Mutational analysis of a nanobody designed against ribose-5-phosphate isomerase B

The target was a putative bacterial ribose-5-phosphate isomerase B, and the binder was a 124-residue nanobody.

Target sequence: MIYLGADHRGFGLKGAIKEKLKLHNFDVVDIGAHNLEEGDDYPEIAFSVAQRVSKDEKSFGILFCGSGAGMCITANKAPGVRATVGVNPDMVRSARSDDNINILCIAADFCSESEAWAMIELFLDTAFDDKPQHARRLDQITHYENSSSH

Starting nanobody: QVQLVESGGGLVQPGGSLRLSCAASGFALKDYINAWFRQAPGKEREGVSWLRRSGVLTTYVDSVKDRFTISRHNANNTVYLQMNMLKPEDTAIYYCAAGRVFSGFQLPSKYKYWGQGTQVTVSS

Predicted starting complex, target first:
């Protein structure tokens, strides 16, 4: 399952990517926003996507906003979520293989649809490499999350 | 030598369950899209289920959604198809396949490696 979310700034790009994902036979759930509304509250959307991804090991999330930073910060507050803002396709490949990211944040103000799609293709088609040092680092992050959540 | 070997087919009553296995040798399944196709008598080979190269995302044809589950065990280099609530229309030869394509992954022509097939028969 792929969960999509966007604020006002990412709304158009989310719509275009959603249609492209459907054409490639991905299962997609659009969490919102469903309307183009200036000033919508991106944290609610980001939390909703992050909560779904954290509960479903067979899922990814893609978040669209202006810079990508606010939604990325918000998503990472959910335990088990590993979100990043995509810079380029090679960076996204590395983040998947090394860091097992499960949410990709797209900065709609700074990338075209074709640039976003190139990052999304690698996000959706790159496996975590399961190297011991990478798994160990992720276990450390999980430990901090669990210790902080008393 | 590169090889895919299916097992676990057989005869089952309607509503029953089977688990198909596909063991790979000579390459790592985790580097590929892993797929199950099936071919009923007199029909074209059709896609059933896919595990994307991420190892996370799965896709199913609508007729098997919520009844079949694809999974992979990387340590054994084996992909599985758990088939529940089997129906007479599920009767076919089931093939496992591995490919590297992103677009058009539902097309059999996109797959480089194929197993020999295993027969599944659902009959009262």
């Amino acid at each position: 399952m792929i969960y999509l979310g966007a604020d006002h700034r990412g709304f158009g790009l989310k719509g275009a990517i959603k249609e492209k994902l459907k054409l490639h036979n991905f299962d997609v759930v659009d969490i919102g926003a469903h309307n183009l509304e200036e000033g919508d509250d991106y944290p609610e959307i980001a939390f909703s996507v992050a909560q779904r991804v954290s509960k479903d090991e067979k899922s990814f999330g893609i978040l669209f906003c202006g810079s990508g930073a606010g939604m990325c910060i918000t998503a990472n507050k959910a335990p088990g979520v590993r979100a990043t803002v995509g810079v380029n396709p090679d960076m996204v490949r590395s983040a998947r293989s090394d860091d097992n990211i499960n949410i990709l944040c797209i900065a709609a103000d700074f990338c075209s649809e074709s640039e976003a799609w190139a990052m999304i293709e690698l996000f959706l088609d790159t496996a975590f490499d399961d190297k011991p040092q990478h798994a160990r680092r992720l276990d450390q992050i999980t430990h901090y999350e669990n210790s902080s959540s008393h | 030598q590169v090889q895919l070997v299916e097992s676990g087919g057989g005869l089952v009553q309607p509503g029953g369950s089977l688990r198909l296995s596909c063991a790979a040798s000579g390459f790592a399944l985790k580097d590929y899209i892993n797929a199950w196709f099936r071919q009923a008598p007199g029909k074209e080979r059709e896609g059933v289920s896919w595990l994307r190269r991420s190892g996370v995302l799965t896709t199913y044809v609508d007729s098997v959604k919520d009844r079949f589950t694809i999974s992979r065990h990387n340590a054994n280099n084996t992909v599985y198809l758990q088939m529940n609530m089997l129906k007479p229309e599920d009767t076919a030869i089931y093939y496992c396949a591995a490919g590297r394509v992103f677009s058009g992954f539902q097309l059999p022509s996109k797959y480089k490696y194929w197993g020999q097939g295993t027969q599944v028969t659902v009959s009262s």

The site on the target combined the hydrophobic side chains of F26, F60, W117 and L124 with polar and charged residues, including H24, E121 and D125 in helices and N25, D27 and K58 in loops. Numbering ran sequentially along each chain, without an antibody scheme.

In the starting nanobody's CDR2, R52 lay against target F26, R53 formed a salt bridge with target D125, and S54, V56 and L57 gathered around target F60. In CDR3, F102 rested among target H24, F26, W117, E121 and D125, while S103 hydrogen-bonded to target H24, and F105 and Q106 met target N25. All structures and effects on binding were computed, and none was measured.

1. The first candidate carried R53K and S54N and ranked higher than the starting design. K53 preserved the salt bridge with target D125. N54 kept serine's contact with target F60, reached target L124 and hydrogen-bonded to its backbone, and used its own backbone to bond to target R96. The longer reach of the amide plausibly helped, although the mutations were not separated. Both entered the current lead.

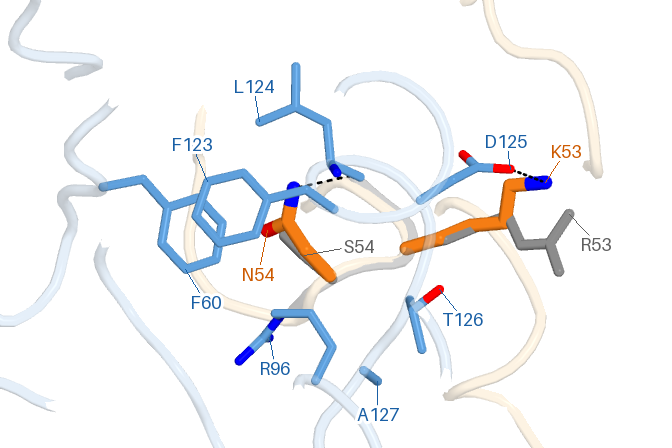
S54N and R53K near target F60, R96, L124 and D125, with old side chains in gray, new ones in orange and target residues in blue. Each close-up shows one of several predicted models, with close polar atoms joined by dashes; some don't hold up in repeat predictions, and the text doesn't count them.

2. Together, K53R, V56I and F105V were predicted to strengthen binding. The restored arginine paired with target D125, and I56 lay against target K58 and F60, while V105, like the phenylalanine before it, only grazed the target. Framework K65 gained a salt bridge with target D27 and F102 reached target L124, perhaps outweighing lost hydrogen bonds to target R96 and D130. All three mutations were carried forward.

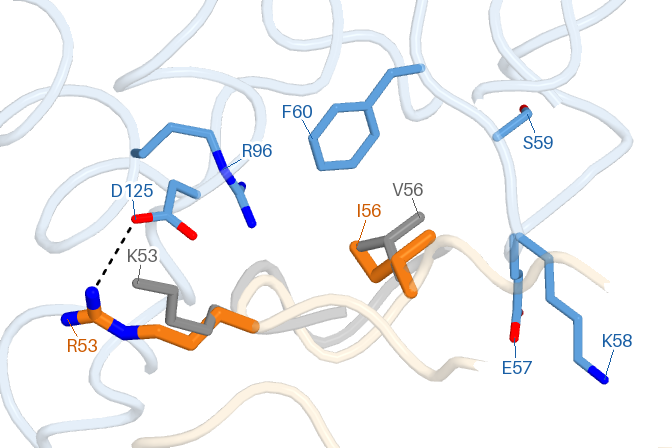
V56I and K53R beside target K58, F60 and D125.

3. With R53F and I56T, the candidate ranked far lower than the current lead. It could not be placed reliably on the target, so its new contacts were unknown. Phenylalanine cannot supply the charge that had paired with target D125, and threonine offers less nonpolar surface to target F60; either loss may have mattered.

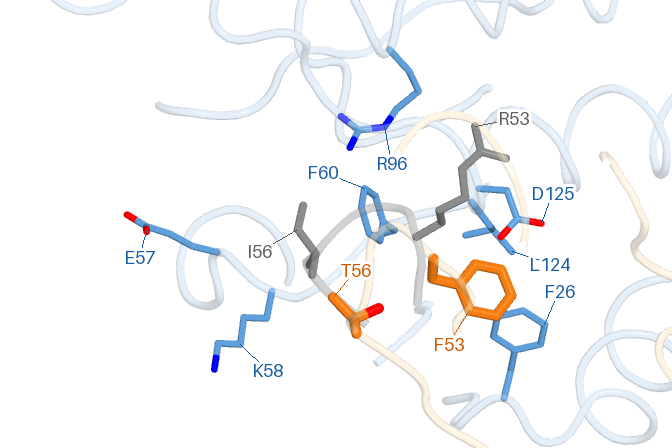
R53F and I56T with target K58, F60 and D125.

4. The pair I56W and S103N was computed to be strongly unfavorable, and no dependable arrangement of the complex emerged. An indole may have been too bulky for isoleucine's place beside target K58 and F60, or asparagine may have failed to reproduce serine's hydrogen bond to target H24.

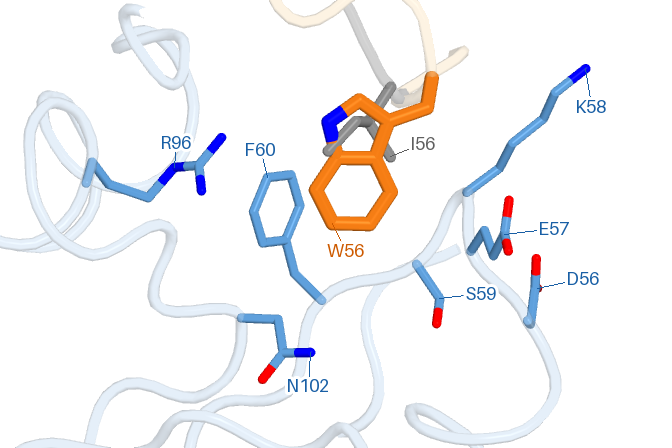
I56W beside target E57, K58, S59 and F60.

5. Combining R52I, R53Y and T58V was predicted to weaken binding greatly and left the binding geometry uncertain. R52 had hydrogen-bonded to the backbone of target H24 and R53 had paired with target D125, whereas T58 had only skimmed target D27. Removing the arginines therefore seemed the likelier cause.

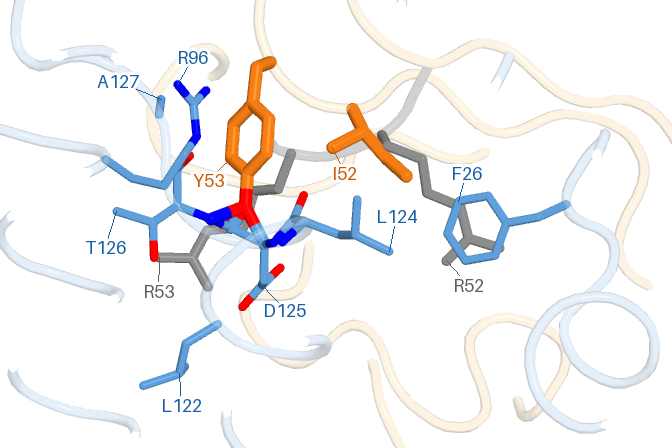
R53Y and R52I near target F26, L124 and D125.

6. The candidate bearing N54S and F102G ranked much lower, with no trustworthy model of its interface. Glycine removed the aromatic ring that had spanned the target surface from H24 and F26 to W117 and L124. This was probably costly, although shortening N54 also put its hydrogen bond to the target L124 backbone at risk.

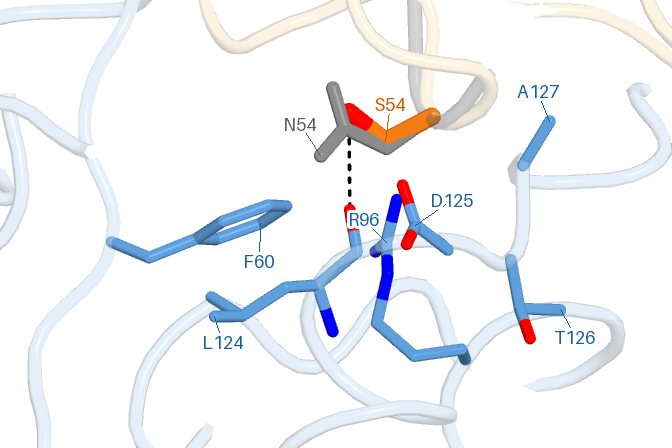
N54S among target F60, R96, L124 and D125.

7. A large weakening of binding was predicted for R52M with N54S. The nanobody's placement was again unresolved. Methionine cannot donate arginine's hydrogen bond to the target H24 backbone, and serine may have fallen short of the target L124 backbone, suggesting that CDR2 had lost polar anchoring at both positions.

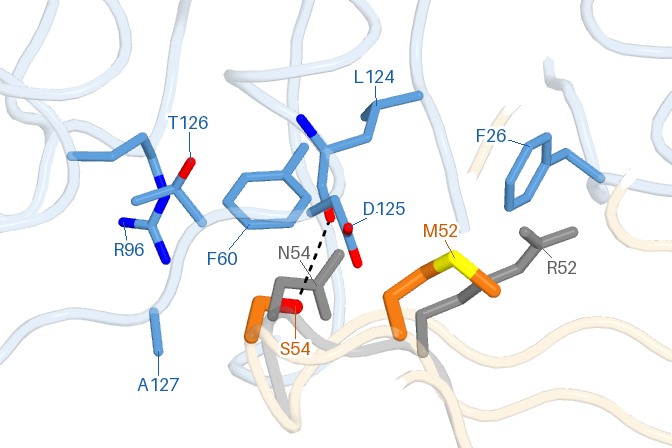
N54S and R52M with target F26, F60 and L124.

8. Paired with Q106L, N54S was computed to be unfavorable. S54 still touched target F60 but lost both packing and hydrogen bonding with target L124, and binder F102 also lost contact with that residue. L106 lay against target N25, to which glutamine had hydrogen-bonded. Each mutation thus gave up a polar interaction, and the current lead was retained.

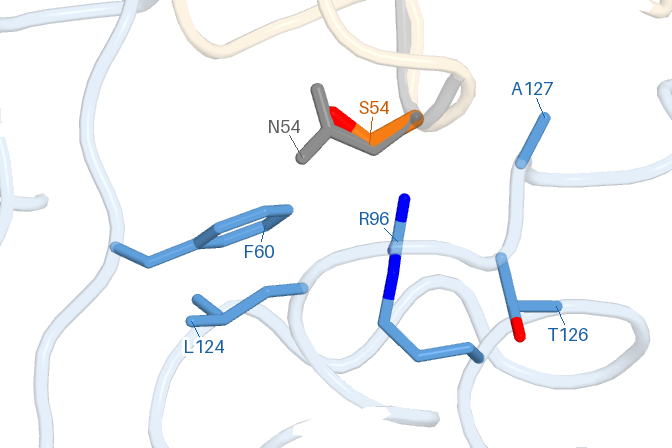
N54S beside target F60, L124 and T126.

9. Introducing I56W and L57Y gave a candidate that ranked far lower and had no credible modelled orientation. I56 had fitted against target K58 and F60, and L57 against target M1, I2, F26 and S59. Adjacent aromatic rings may have overfilled the space these aliphatic residues had occupied.

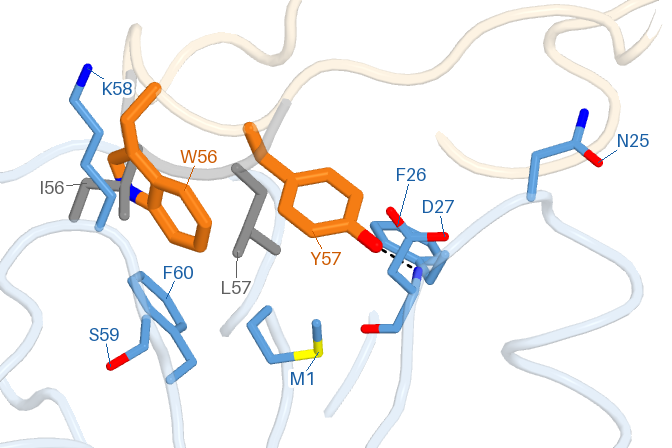
L57Y and I56W near target M1, F26, K58 and F60.

10. V101T with Q106L was computed to be favorable. Neither residue at position 101 made a persistent target contact. L106 exchanged the hydrogen bond to target N25 for packing, and binder V105 also settled against that asparagine. These contacts did not clearly explain the gain, but the tolerance of L106 pointed to N54S as the liability in candidate 8. This design became the current lead.

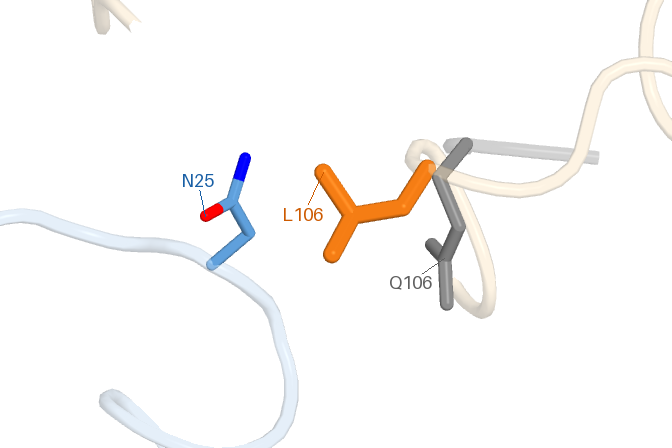
Q106L next to target N25.

11. Binding was predicted to weaken sharply with I56Y and L106F. Both aromatic residues kept their predecessors' partners, target K58 and F60 for Y56 and target N25 for F106, while binder F102 lost contact with target L124. The added bulk may have shifted the nanobody, but the contacts explained little of so large a decline.

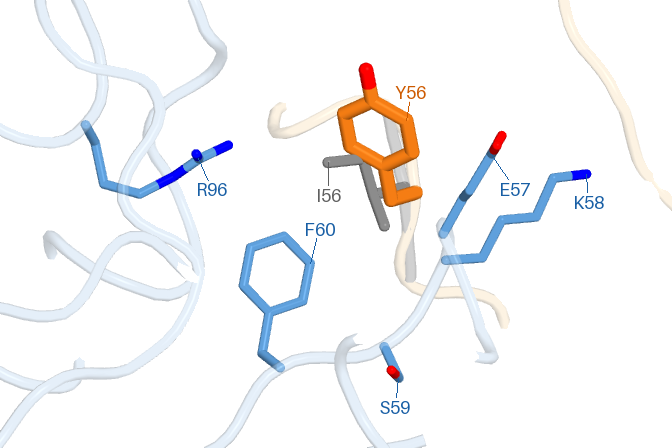
I56Y beside target K58, S59 and F60.

12. The candidate with R53K and I56R ranked lower. K53 touched target D125 but, unlike in candidate 1, formed no salt bridge. R56 kept isoleucine's contacts and hydrogen-bonded to target N100, yet brought its positive charge close to target R96. Lost attraction and added repulsion were both plausible causes, and binder F102 and V105 also lost some packing.

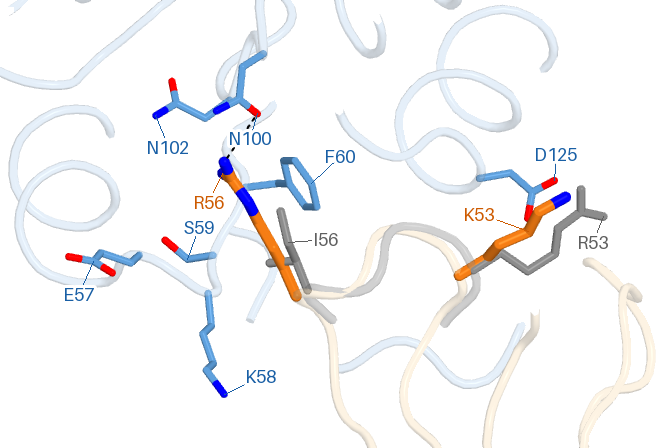
I56R and R53K with target K58, F60, N100 and D125.

13. N54E and F102K were together computed to be highly unfavorable, and the interface could not be modelled with confidence. Lysine substituted a flexible, charged chain for the ring beside target F26 and W117, and glutamate introduced a charge where asparagine had met target F60 and L124. Burying either charge against such nonpolar neighbors would probably be costly.

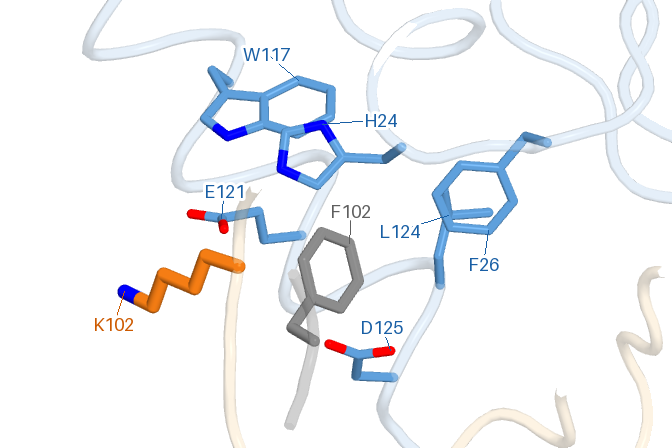
F102K among target H24, F26, W117 and E121.

14. The mutations N54G and F102L were predicted to weaken binding markedly. G54 made only glancing contact, and L102 retained target F26 and E121 but lost target H24, W117, L124 and D125. Binder S103 also lost its hydrogen bond, and new contacts from binder I56, L57 and T59 did not compensate. Hydrophobicity alone appeared insufficient at position 102, though the glycine confounded that reading.

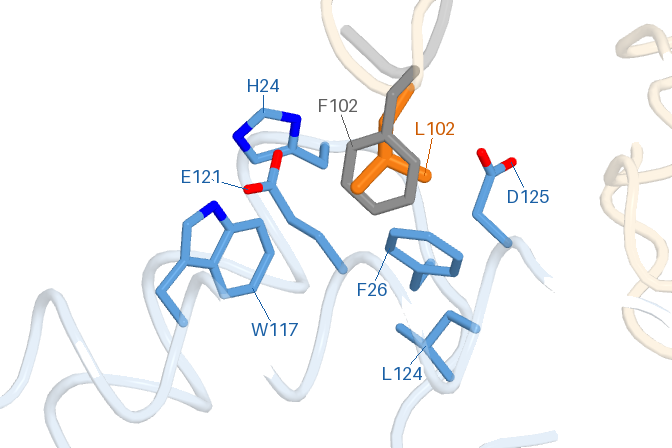
F102L with target H24, F26, W117 and E121.

15. A candidate combining R52M, N54S and L106K ranked far lower. M52 stayed against target F26 without bonding to the target H24 backbone, and S54 merely brushed its surroundings. K106 hydrogen-bonded to target N25, but binder S103 lost its bond to target H24. The result was consistent with the earlier indication that serine served poorly at position 54.

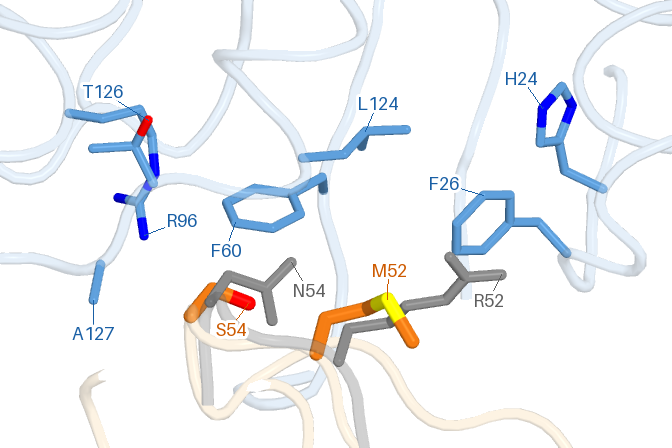
N54S and R52M near target H24, F26, F60 and L124.

16. On its own, R52Y was predicted to strengthen binding. Tyrosine gave up the hydrogen bond to target H24 but offered an aromatic partner to target F26. The loop appeared to resettle around target D125, which gained packing from binder I33 and hydrogen bonds with the backbones of binder R53 and N54, while N54 and L57 shed some packing. Arginine's hydrogen bond was therefore dispensable, and Y52 joined the current lead.

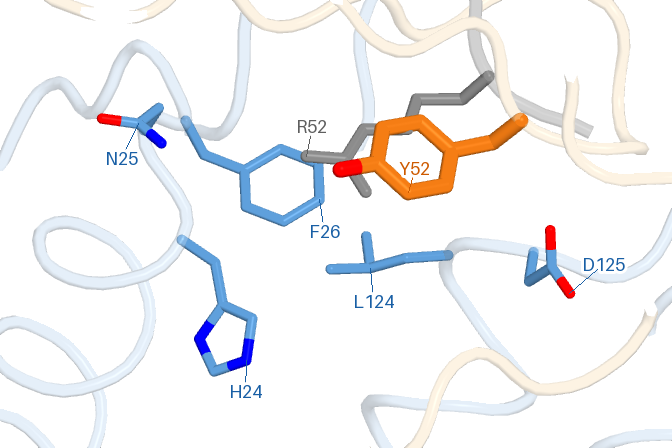
R52Y beside target H24, F26 and D125.

17. The combination of N54Q and V105K was computed to be unfavorable. Q54 preserved asparagine's hydrogen bonds and added packing against target F60 and target L124 through A127. K105 lay against target H24, which valine had scarcely reached, and bonded to its backbone, while binder L106 lost contact there. The contacts, mostly gains, did not account for the decline.

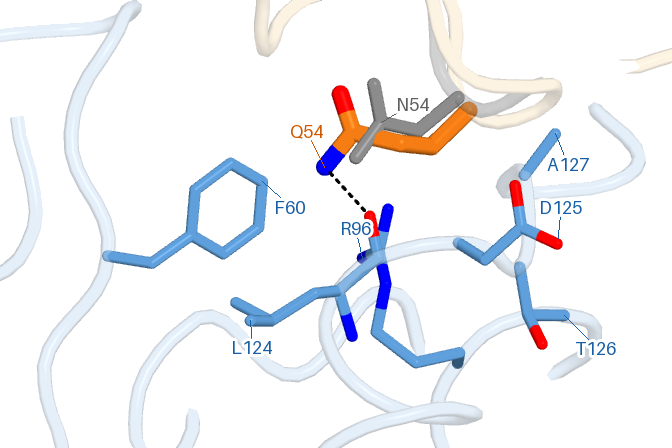
N54Q among target F60, L124, D125, T126 and A127.

18. With L57N and R100E, the candidate ranked higher. N57 retained leucine's contacts with target F26 and F60 and replaced packing against target L124 with a hydrogen bond to its backbone. Binder N54 gained contact with target A127, while F102 lost contact with target D125. Position 100 had no lasting contact before or after, so the new bond was the more visible explanation, but an effect of the charge reversal could not be excluded. Both mutations were kept.

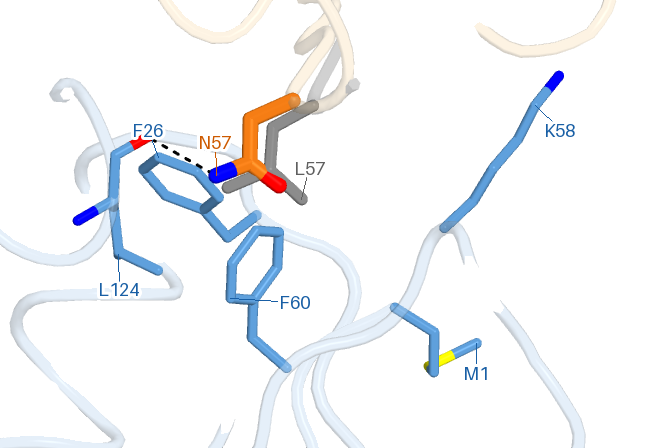
L57N with target F26, F60 and L124.

Candidate 18 was the best design overall, ranking far higher than the start, with a confidently predicted interface. It carried R52Y, S54N, V56I, L57N, R100E, V101T, F105V and Q106L, position 53 having returned to arginine.

Final nanobody: QVQLVESGGGLVQPGGSLRLSCAASGFALKDYINAWFRQAPGKEREGVSWLYRNGINTTYVDSVKDRFTISRHNANNTVYLQMNMLKPEDTAIYYCAAGETFSGVLLPSKYKYWGQGTQVTVSS

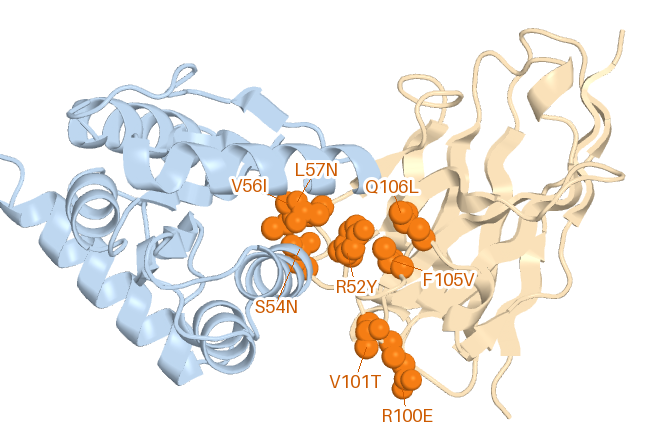
The final complex, with the target in pale blue, the nanobody in pale orange and side chains that differ from the start as orange spheres.

The predictions favored an interface carried by CDR2 and F102 of the binder, with the caution that only R52Y was tested alone. At binder position 52 they favored tyrosine against target F26, and at 53 a positive side chain that maintained the salt bridge with target D125. Asparagine suited positions 54 and 57, where a compact amide could bond to the target L124 backbone, although leucine also served at 57. Position 56 was best filled by a branched aliphatic residue against target K58 and F60, and position 102 by phenylalanine among target H24, F26 and W117. Binder K65 added a salt bridge with target D27, and valine and leucine were accommodated at 105 and 106.

The same predictions argued against aromatic residues at 53, against bulky, polar or positive residues at 56, against tyrosine at 57, and against replacing N54 or F102. Additional contacts did not by themselves secure a higher rank. The favored binder met the target's aromatic surface with side chains of fitting size and hydrogen-bonded to the backbone of target L124 and D125.